This site asks a binder to solve two chemical problems at once. An extended strand needs hydrogen-bond partners for its backbone, while the neighbouring helices present greasy side chains interspersed with charged ones. The target is an HTH domain-containing protein from Gammaproteobacteria.

Target sequence: MIKRLELLRHVAEQQGTLNTRQLAQSLGRDYKNVHTDVSALEEFGLIEKGEKGVLTVPYDEIVIHAGLTEAA

The starting design is an 89-residue minibinder that flanks the target's strand with its own first and second strands and lays its second helix against the target's helices.

Starting binder sequence: HKKKENFEFTIFKADPEGDEEEYKEIKKEIRKFIKIAEEALKEEEEEEKKEEGKKKINGTIYFKRKGQEKEVQMSASEIIRILRLLFDL

Folding the sequences together gives this model.
């Protein structure tokens, strides 16, 4: 099973050259599953669709900063 | 005694100097965070906002491009969902 991180990295390596169908072919995955993954990633802003539906990753680095605090 | 735990994950780099071992370590820390965050969310539901305060989980995603950042506030649930999505957890 191809991880969604590998999908995201593949898009970043090919910046602006693949649409979702072409991405699925390049990954050797089912189109519906890749479309679902791309849609989820796009919802969080990790992938963007540009002209003709080609995919880009708009950022060089993504950092999550999270914490647990108790209010006194 | 108050307790504060903070996590910082670099979940993606376009210029991959890191390798598979770096991602293995990040994934380990992500599992630890998810366990702690889910327990805290469960405690909030069960404890009715009592005692010295409610545990609060917050998170921020920083989207970085060439030295610039975009800061997005996210709930613990949203952060867990993104981490599970990206790391297949």
């Amino acid at each position: 099973m191809i991880k969604r991180l590998e999908l995201l990295r593949h898009v970043a390596e090919q910046q602006g050259t693949l649409n979702t169908r072409q991405l699925a072919q390049s990954l050797g995955r089912d189109y519906k599953n890749v479309h679902t993954d791309v849609s989820a990633l796009e919802e969080f802003g990790l992938i963007e669709k540009g002209e003709k539906g080609v995919l880009t990753v708009p950022y060089d680095e993504i950092v999550i900063h999270a914490g647990l605090t108790e209010a006194a | 005694h108050k307790k504060k735990e903070n996590f910082e994950f670099t979940i993606f780099k376009a210029d991959p100097e890191g390798d598979e071992e770096e991602y293995k370590e990040i994934k380990k820390e992500i599992r630890k965070f998810i366990k702690i965050a889910e327990e805290a969310l469960k405690e909030e539901e069960e404890e009715e906002k009592k005692e010295e305060g409610k545990k609060k989980i917050n998170g921020t995603i920083y989207f970085k491009r060439k030295g610039q950042e975009k800061e997005v506030q996210m709930s613990a649930s949203e952060i867990i969902r993104i981490l599970r999505l990206l790391f297949d957890l």

Every structure and binding effect described here is a computed estimate, and none has been measured. Each trial makes its swaps in the current lead, the best binder so far, and is judged against it.

## Trial 1

Is swapping Asn6 to Tyr and Phe9 to Tyr expected to increase affinity? No change is expected. On the binder's first strand, Tyr6 reaches the target's His65, while Tyr9 keeps its backbone hydrogen bond to the target's Ile64 but stops packing against it. The gain and loss may cancel, and the starting design stays the current lead.

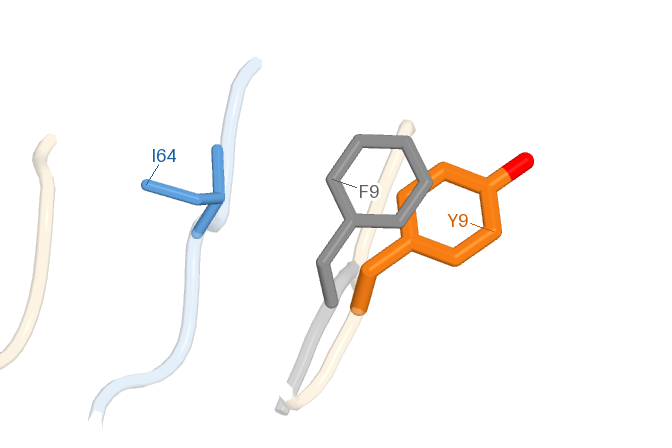
Phe9 to Tyr beside the target's Ile64, with the old side chain gray, the new one orange and target residues blue. In every panel, a dashed line is a polar contact in that particular model; the text goes by what most predictions agree on, which may be fewer bonds.

## Trial 2

Do Glu17 to Pro and Tyr62 to Glu strengthen the binder's hold? Yes, predicted binding strengthens. Loop position 17 had no steady contact, and proline now rests against the target's Arg9. On the second strand, Glu62 hydrogen-bonds to the target's His65, where tyrosine only packed, and keeps the backbone bond to Val63. Either swap could be responsible, and both are carried forward.

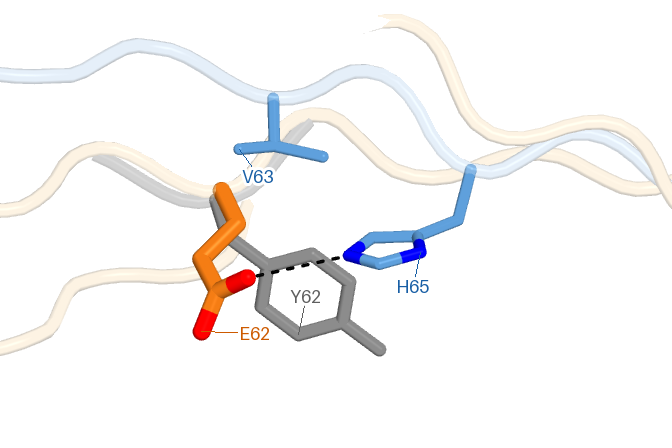
Tyr62 to Glu beside the target's Val63 and His65.

## Trial 3

Are Lys13 to Ala and Phe33 to Met favourable for binding? No, they are predicted to be strongly unfavourable. Lys13, on the first strand, only grazed the target's Asp60 and Glu61, and Phe33, in the first helix, lay against the target's Ala66. The variant cannot be placed on the target reliably, so there are no new contacts to explain the drop. Both swaps are discarded.

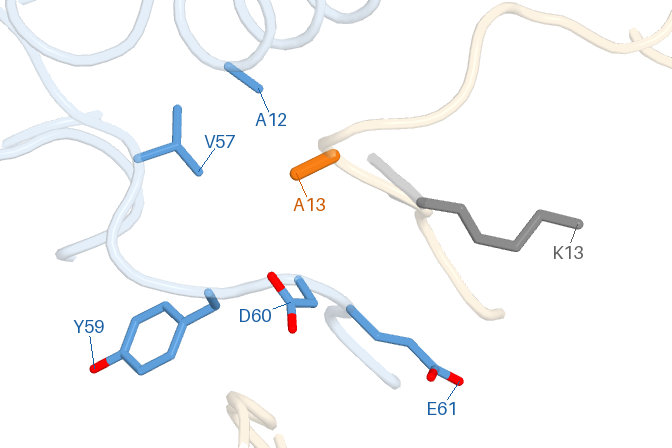
Lys13 to Ala near the target's Tyr59, Asp60 and Glu61.

## Trial 4

Is the variant with Phe12 to Glu and Glu78 to Met a stronger or weaker binder than the current lead? Much weaker, by prediction. The binder's Phe12 nestled among the target's Leu8, Ala12, Val57, Asp60 and Ile62. Glutamate gives up those contacts and the backbone bond to Ile62, and brings its negative charge close to the target's Glu61. That probably outweighs the firmer contact Met78, in the second helix, makes with the target's Phe44. Neither swap stays.

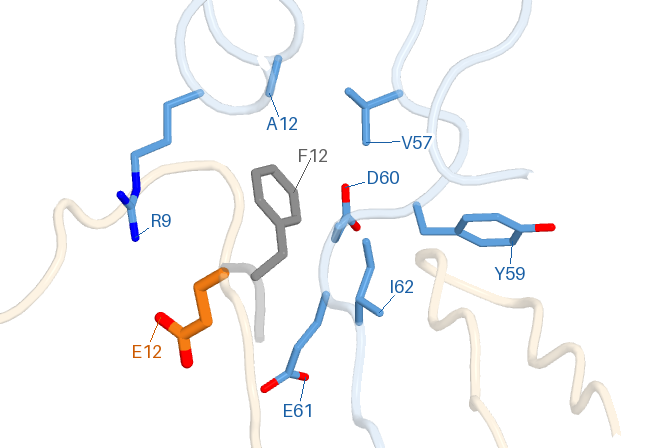
Phe12 to Glu near the target's Ala12, Val57, Glu61 and Ile62.

## Trial 5

What does Glu5 to Arg do to affinity? Nothing meaningful; predicted affinity holds steady. Both residues bond to the target's Leu68 through the first strand's backbone, which probably explains why reversing the charge matters so little. The current lead is unchanged.

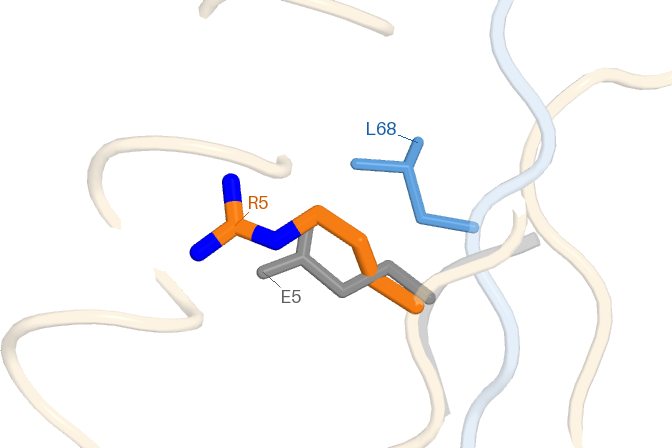
Glu5 to Arg beside the target's Leu68.

## Trial 6

Would Asn6 to Thr and Gly53 to Arg be a gain or a loss? Neither, in the model. Threonine only brushes the target's Ala66 and Gly67, as asparagine did. Arg53, in a loop, loses glycine's backbone bond to the target's Ala71, which suggests that this bond near the chain's end is dispensable. The swaps are left behind.

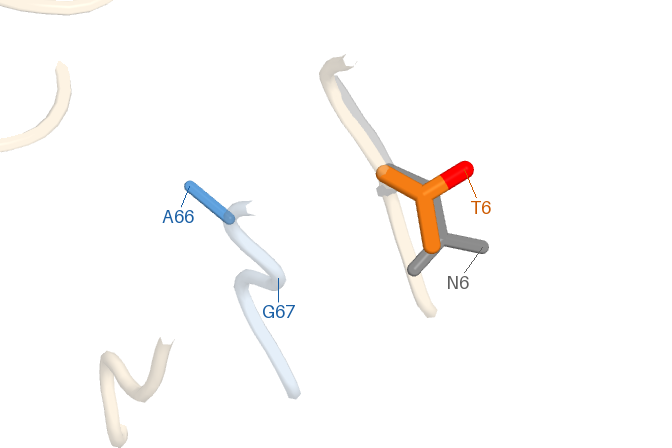
Asn6 to Thr near the target's Ala66 and Gly67.

## Trial 7

Is Leu85 to Phe expected to increase affinity? Yes, an increase is expected. Leucine, in the second helix, packed against the target's Arg4, Ala40 and Phe44. Phenylalanine retains these contacts and the backbone bond to Arg4, and also reaches the target's Asp37 and Leu41. The broad ring probably covers this helical surface better, even though the binder's Asp88 loses its salt bridge to Arg4. Phe85 joins the current lead.

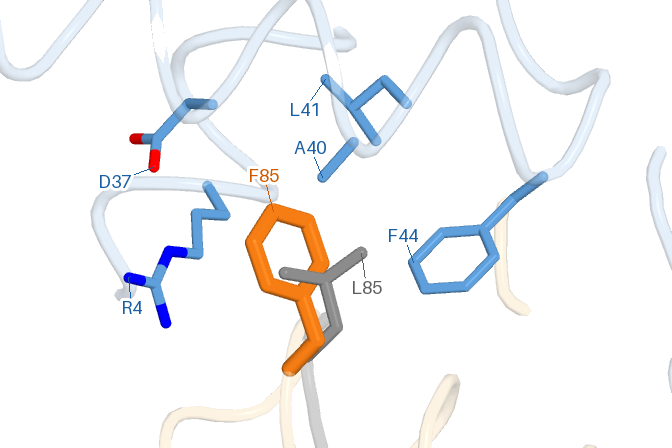
Leu85 to Phe against the target's Arg4, Asp37, Ala40, Leu41 and Phe44.

## Trial 8

Do Glu20 to Asp and Ile82 to Phe tighten the binder's grip? No, modelled binding gets far weaker. In the first helix, Asp20 trades a hydrogen bond to the target's Met1 backbone for packing on Met1 and a salt bridge with Arg9. In the second, Phe82 extends isoleucine's contact with the target's Phe44 to Leu46 and Ile64. However, the binder's Ile61 and Ile79 lose their packing on the target's strand, so the ring may be crowding its neighbours. Both swaps are dropped.

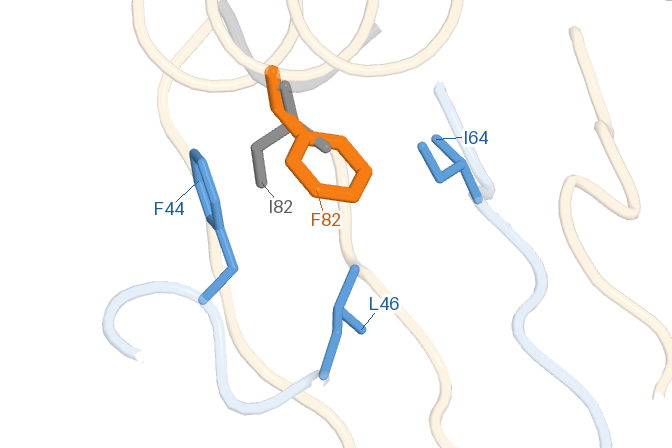
Ile82 to Phe among the target's Phe44, Leu46 and Ile64.

## Trial 9

Are Lys70 to Ile and Leu83 to Ile favourable changes? No, the prediction is very unfavourable. Position 70, on the third strand, still skims the target's Tyr59, and position 83 still packs against the target's Ile64, so their own contacts explain little. Isoleucine branches close to the backbone and may suit the second helix less well than leucine. The current lead stands.

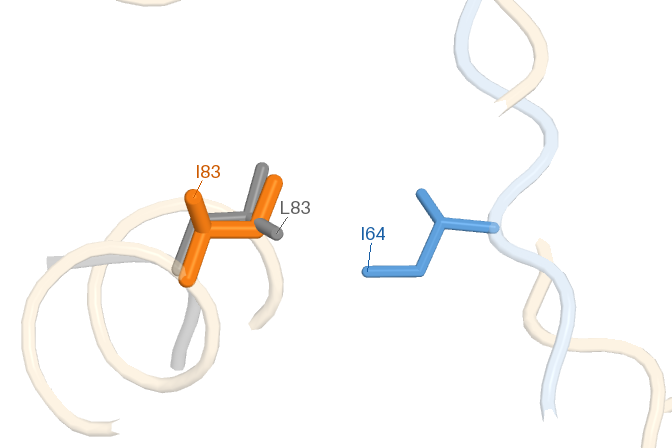
Leu83 to Ile beside the target's Ile64.

## Trial 10

Do Phe7 to Tyr and Phe12 to Leu make a stronger or weaker binder? A weaker one is predicted. Tyr7 preserves the first strand's backbone bond to the target's Ala66. Leu12 stays among the target's Ala12, Asp60 and Ile62 and picks up Arg9, but no longer reaches Leu8 or Val57. Together with trial 4, this suggests that the pocket prefers a large nonpolar ring, although neither trial changes position 12 alone. The swaps are not kept.

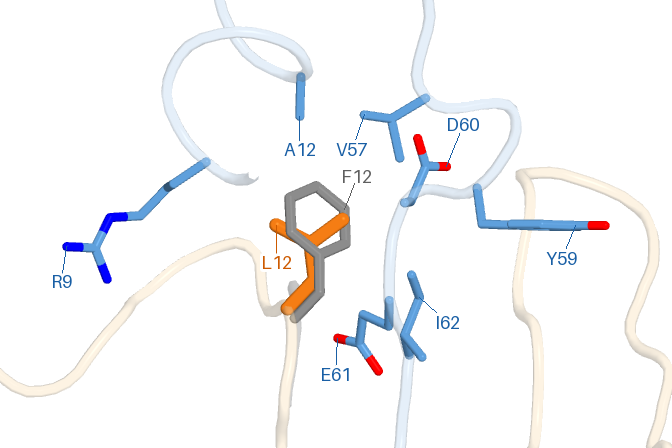
Phe12 to Leu near the target's Arg9, Ala12, Val57 and Ile62.

## Trial 11

What do Glu5 to Tyr and Ile82 to Phe do to affinity? They lower predicted affinity sharply. Tyr5 adds packing to its backbone bond with the target's Leu68. Phe82 again touches the target's Phe44, Leu46 and Ile64, and again the binder's Ile61 loses contact with the target's Ile62. As the swap shared with trial 8, Phe82 is the likelier cause, though it is never tried by itself. The current lead holds.

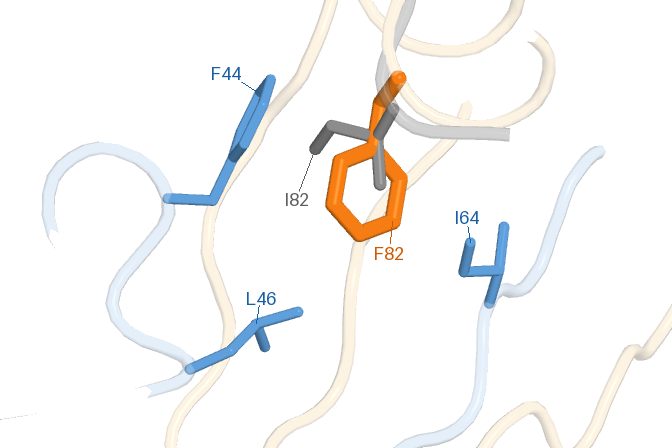
Ile82 to Phe with the target's Phe44, Leu46 and Ile64 around it.

## Trial 12

Would Asn58 to Ala and Glu62 to Gly be a gain or a loss? Neither is predicted. These second-strand positions give up side-chain hydrogen bonds to the target's Thr69 and His65 but keep their backbone bonds to Gly67 and Val63. Backbone pairing seems to be enough here, so the gain in trial 2 may owe more to adding proline or removing tyrosine than to glutamate's bond. The current lead keeps Asn58 and Glu62.

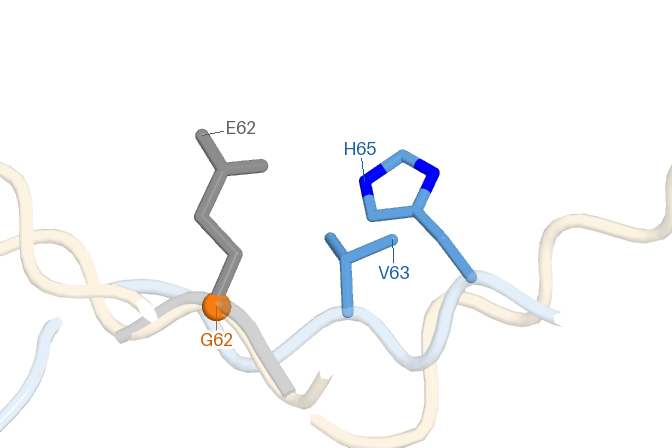
Glu62 to Gly beside the target's Val63 and His65.

## Trial 13

Are Lys13 to Glu and Leu83 to Val expected to increase affinity? No, a decrease is expected. Glu13 presses against the target's Glu61, putting like charges together where lysine offered an opposite one. Val83, shorter than leucine and branched near the backbone like isoleucine, hardly reaches the target's Ile64. Either could account for the decline, and neither is adopted.

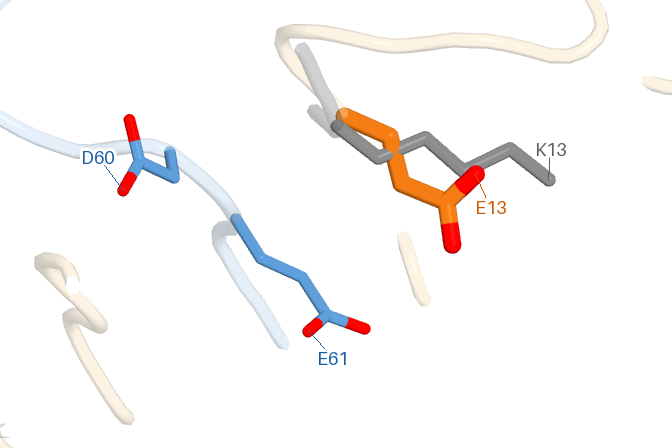
Lys13 to Glu near the target's Asp60 and Glu61.

## Trial 14

Do Ile11 to Val and Ile36 to Arg strengthen binding? Yes, modelled binding strengthens. Val11, on the first strand, loses touch with the target's Leu46 but keeps its backbone bond to Ile62 and its packing on Ile62 and Ile64. In the first helix, Ile36 only grazed the target's Leu68, whereas arginine lies against it and forms a salt bridge with Glu70. A long chain with a positive tip plausibly suits that greasy and acidic pair, but the credit cannot be separated. Both swaps enter the current lead.

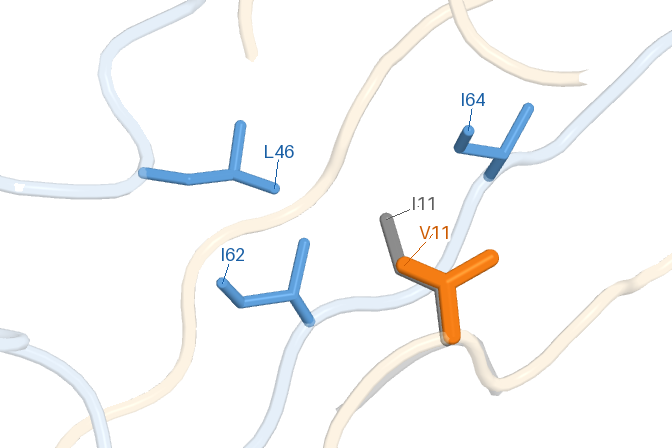
Ile11 to Val near the target's Leu46, Ile62 and Ile64.

## Trial 15

Are Lys55 to Tyr and Lys56 to Arg favourable for binding? No, they are computed to be unfavourable. Arg56 keeps the second strand's backbone bond to the target's Thr69. Loop position 55 had no steady contact, but tyrosine now leans on the target's Glu70, and the binder's Arg36 loses its salt bridge there. The ring may be disrupting that charge pair. Both swaps are set aside.

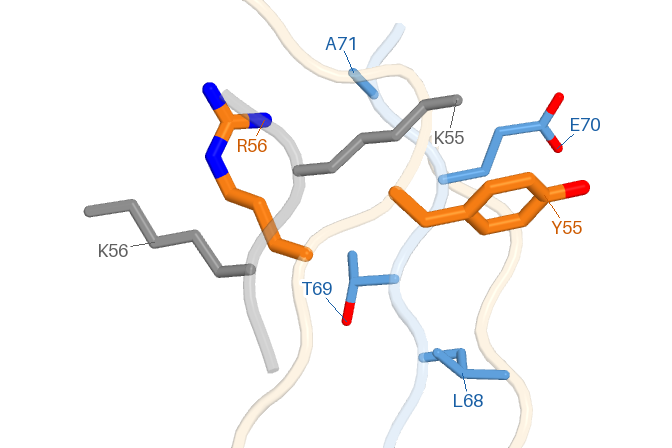
Lys55 to Tyr and Lys56 to Arg along the target's Leu68, Thr69, Glu70 and Ala71.

## Trial 16

Is the variant with Lys4 to Ser and Glu78 to Arg stronger or weaker than the current lead? Weaker, in the model. Ser4, like lysine, only skims the target's Leu68 and Thr69, while Arg78 gains a hydrogen bond to the backbone of the target's Glu43. Elsewhere, the binder's Arg36 again loses its salt bridge, and its Ile82 loses contact with the target's Ile64. These indirect losses may explain the result, and the swaps go no further.

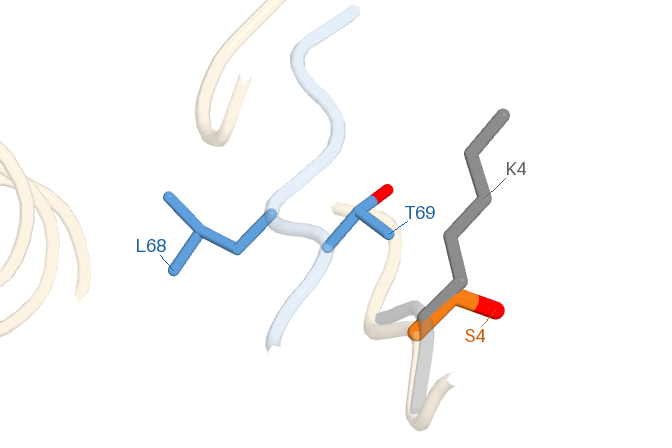
Lys4 to Ser near the target's Leu68 and Thr69.

## Trial 17

What do Lys2 to His and Lys56 to Arg do to affinity? Predicted affinity holds steady. His2, at the start of the first strand, packs on the target's Thr69 as lysine did, and Arg56 retains its backbone bond to the same residue. Since Arg56 is tolerated here, Tyr55 becomes the likelier cause of the loss in trial 15. The current lead remains as it was.

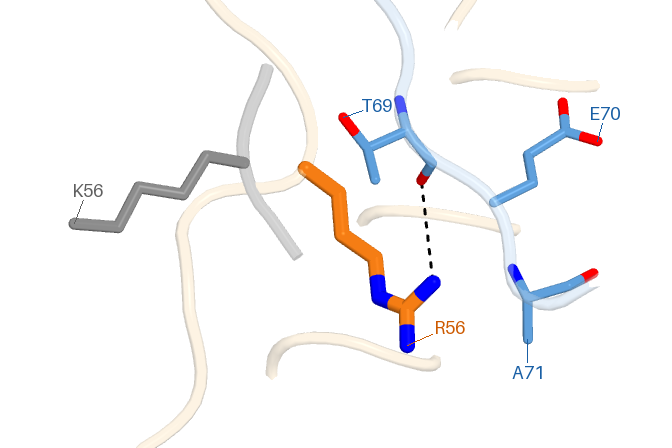
Lys56 to Arg beside the target's Thr69, Glu70 and Ala71.

## What this target wants

The best design overall comes from trial 14 and carries Ile11 to Val, Glu17 to Pro, Ile36 to Arg, Tyr62 to Glu and Leu85 to Phe. It is predicted to bind far better than the starting design, with a confidently modelled interface.

Final binder sequence: HKKKENFEFTVFKADPPGDEEEYKEIKKEIRKFIKRAEEALKEEEEEEKKEEGKKKINGTIEFKRKGQEKEVQMSASEIIRILRFLFDL

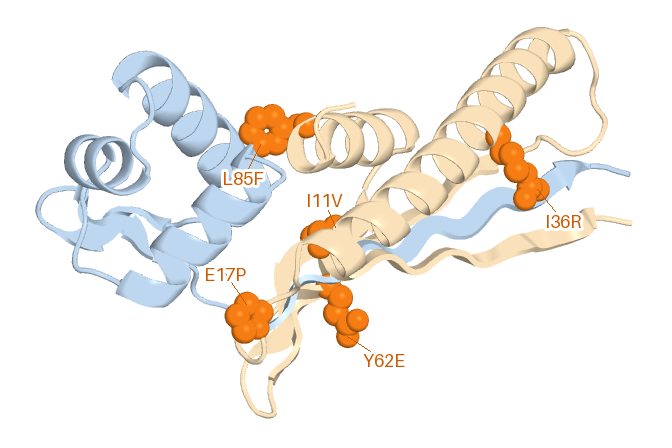
The final complex, with the target pale blue, the binder pale orange and side chains that differ from the start as orange spheres.

The predictions favor a binder that pairs its backbone along both edges of the target's strand, from Asp60 to Glu70. Binder positions 5, 58 and 62 supply backbone bonds and appear to tolerate quite different side chains.

Nonpolar packing looks more demanding. The predictions favor phenylalanine at binder position 12, reaching the target's Leu8, Val57 and Ile62, and at position 85, spreading over the target's Ala40, Leu41 and Phe44. Around the target's Ile64, they favor aliphatic side chains on the binder: Val11, Ile82 and Leu83. Near the target's acidic residues, they favor positive charge, with the binder's Arg36 paired to Glu70 and its Lys13 kept near Asp60 and Glu61.

On evidence from paired swaps, the things to avoid in the binder are glutamate at 12 or 13, a smaller side chain at 12, a ring at 82 or 55, isoleucine or valine at 83, and replacing Lys13 and Phe33 together. Extra contacts do not reliably raise predicted affinity, especially when existing ones are lost along the way.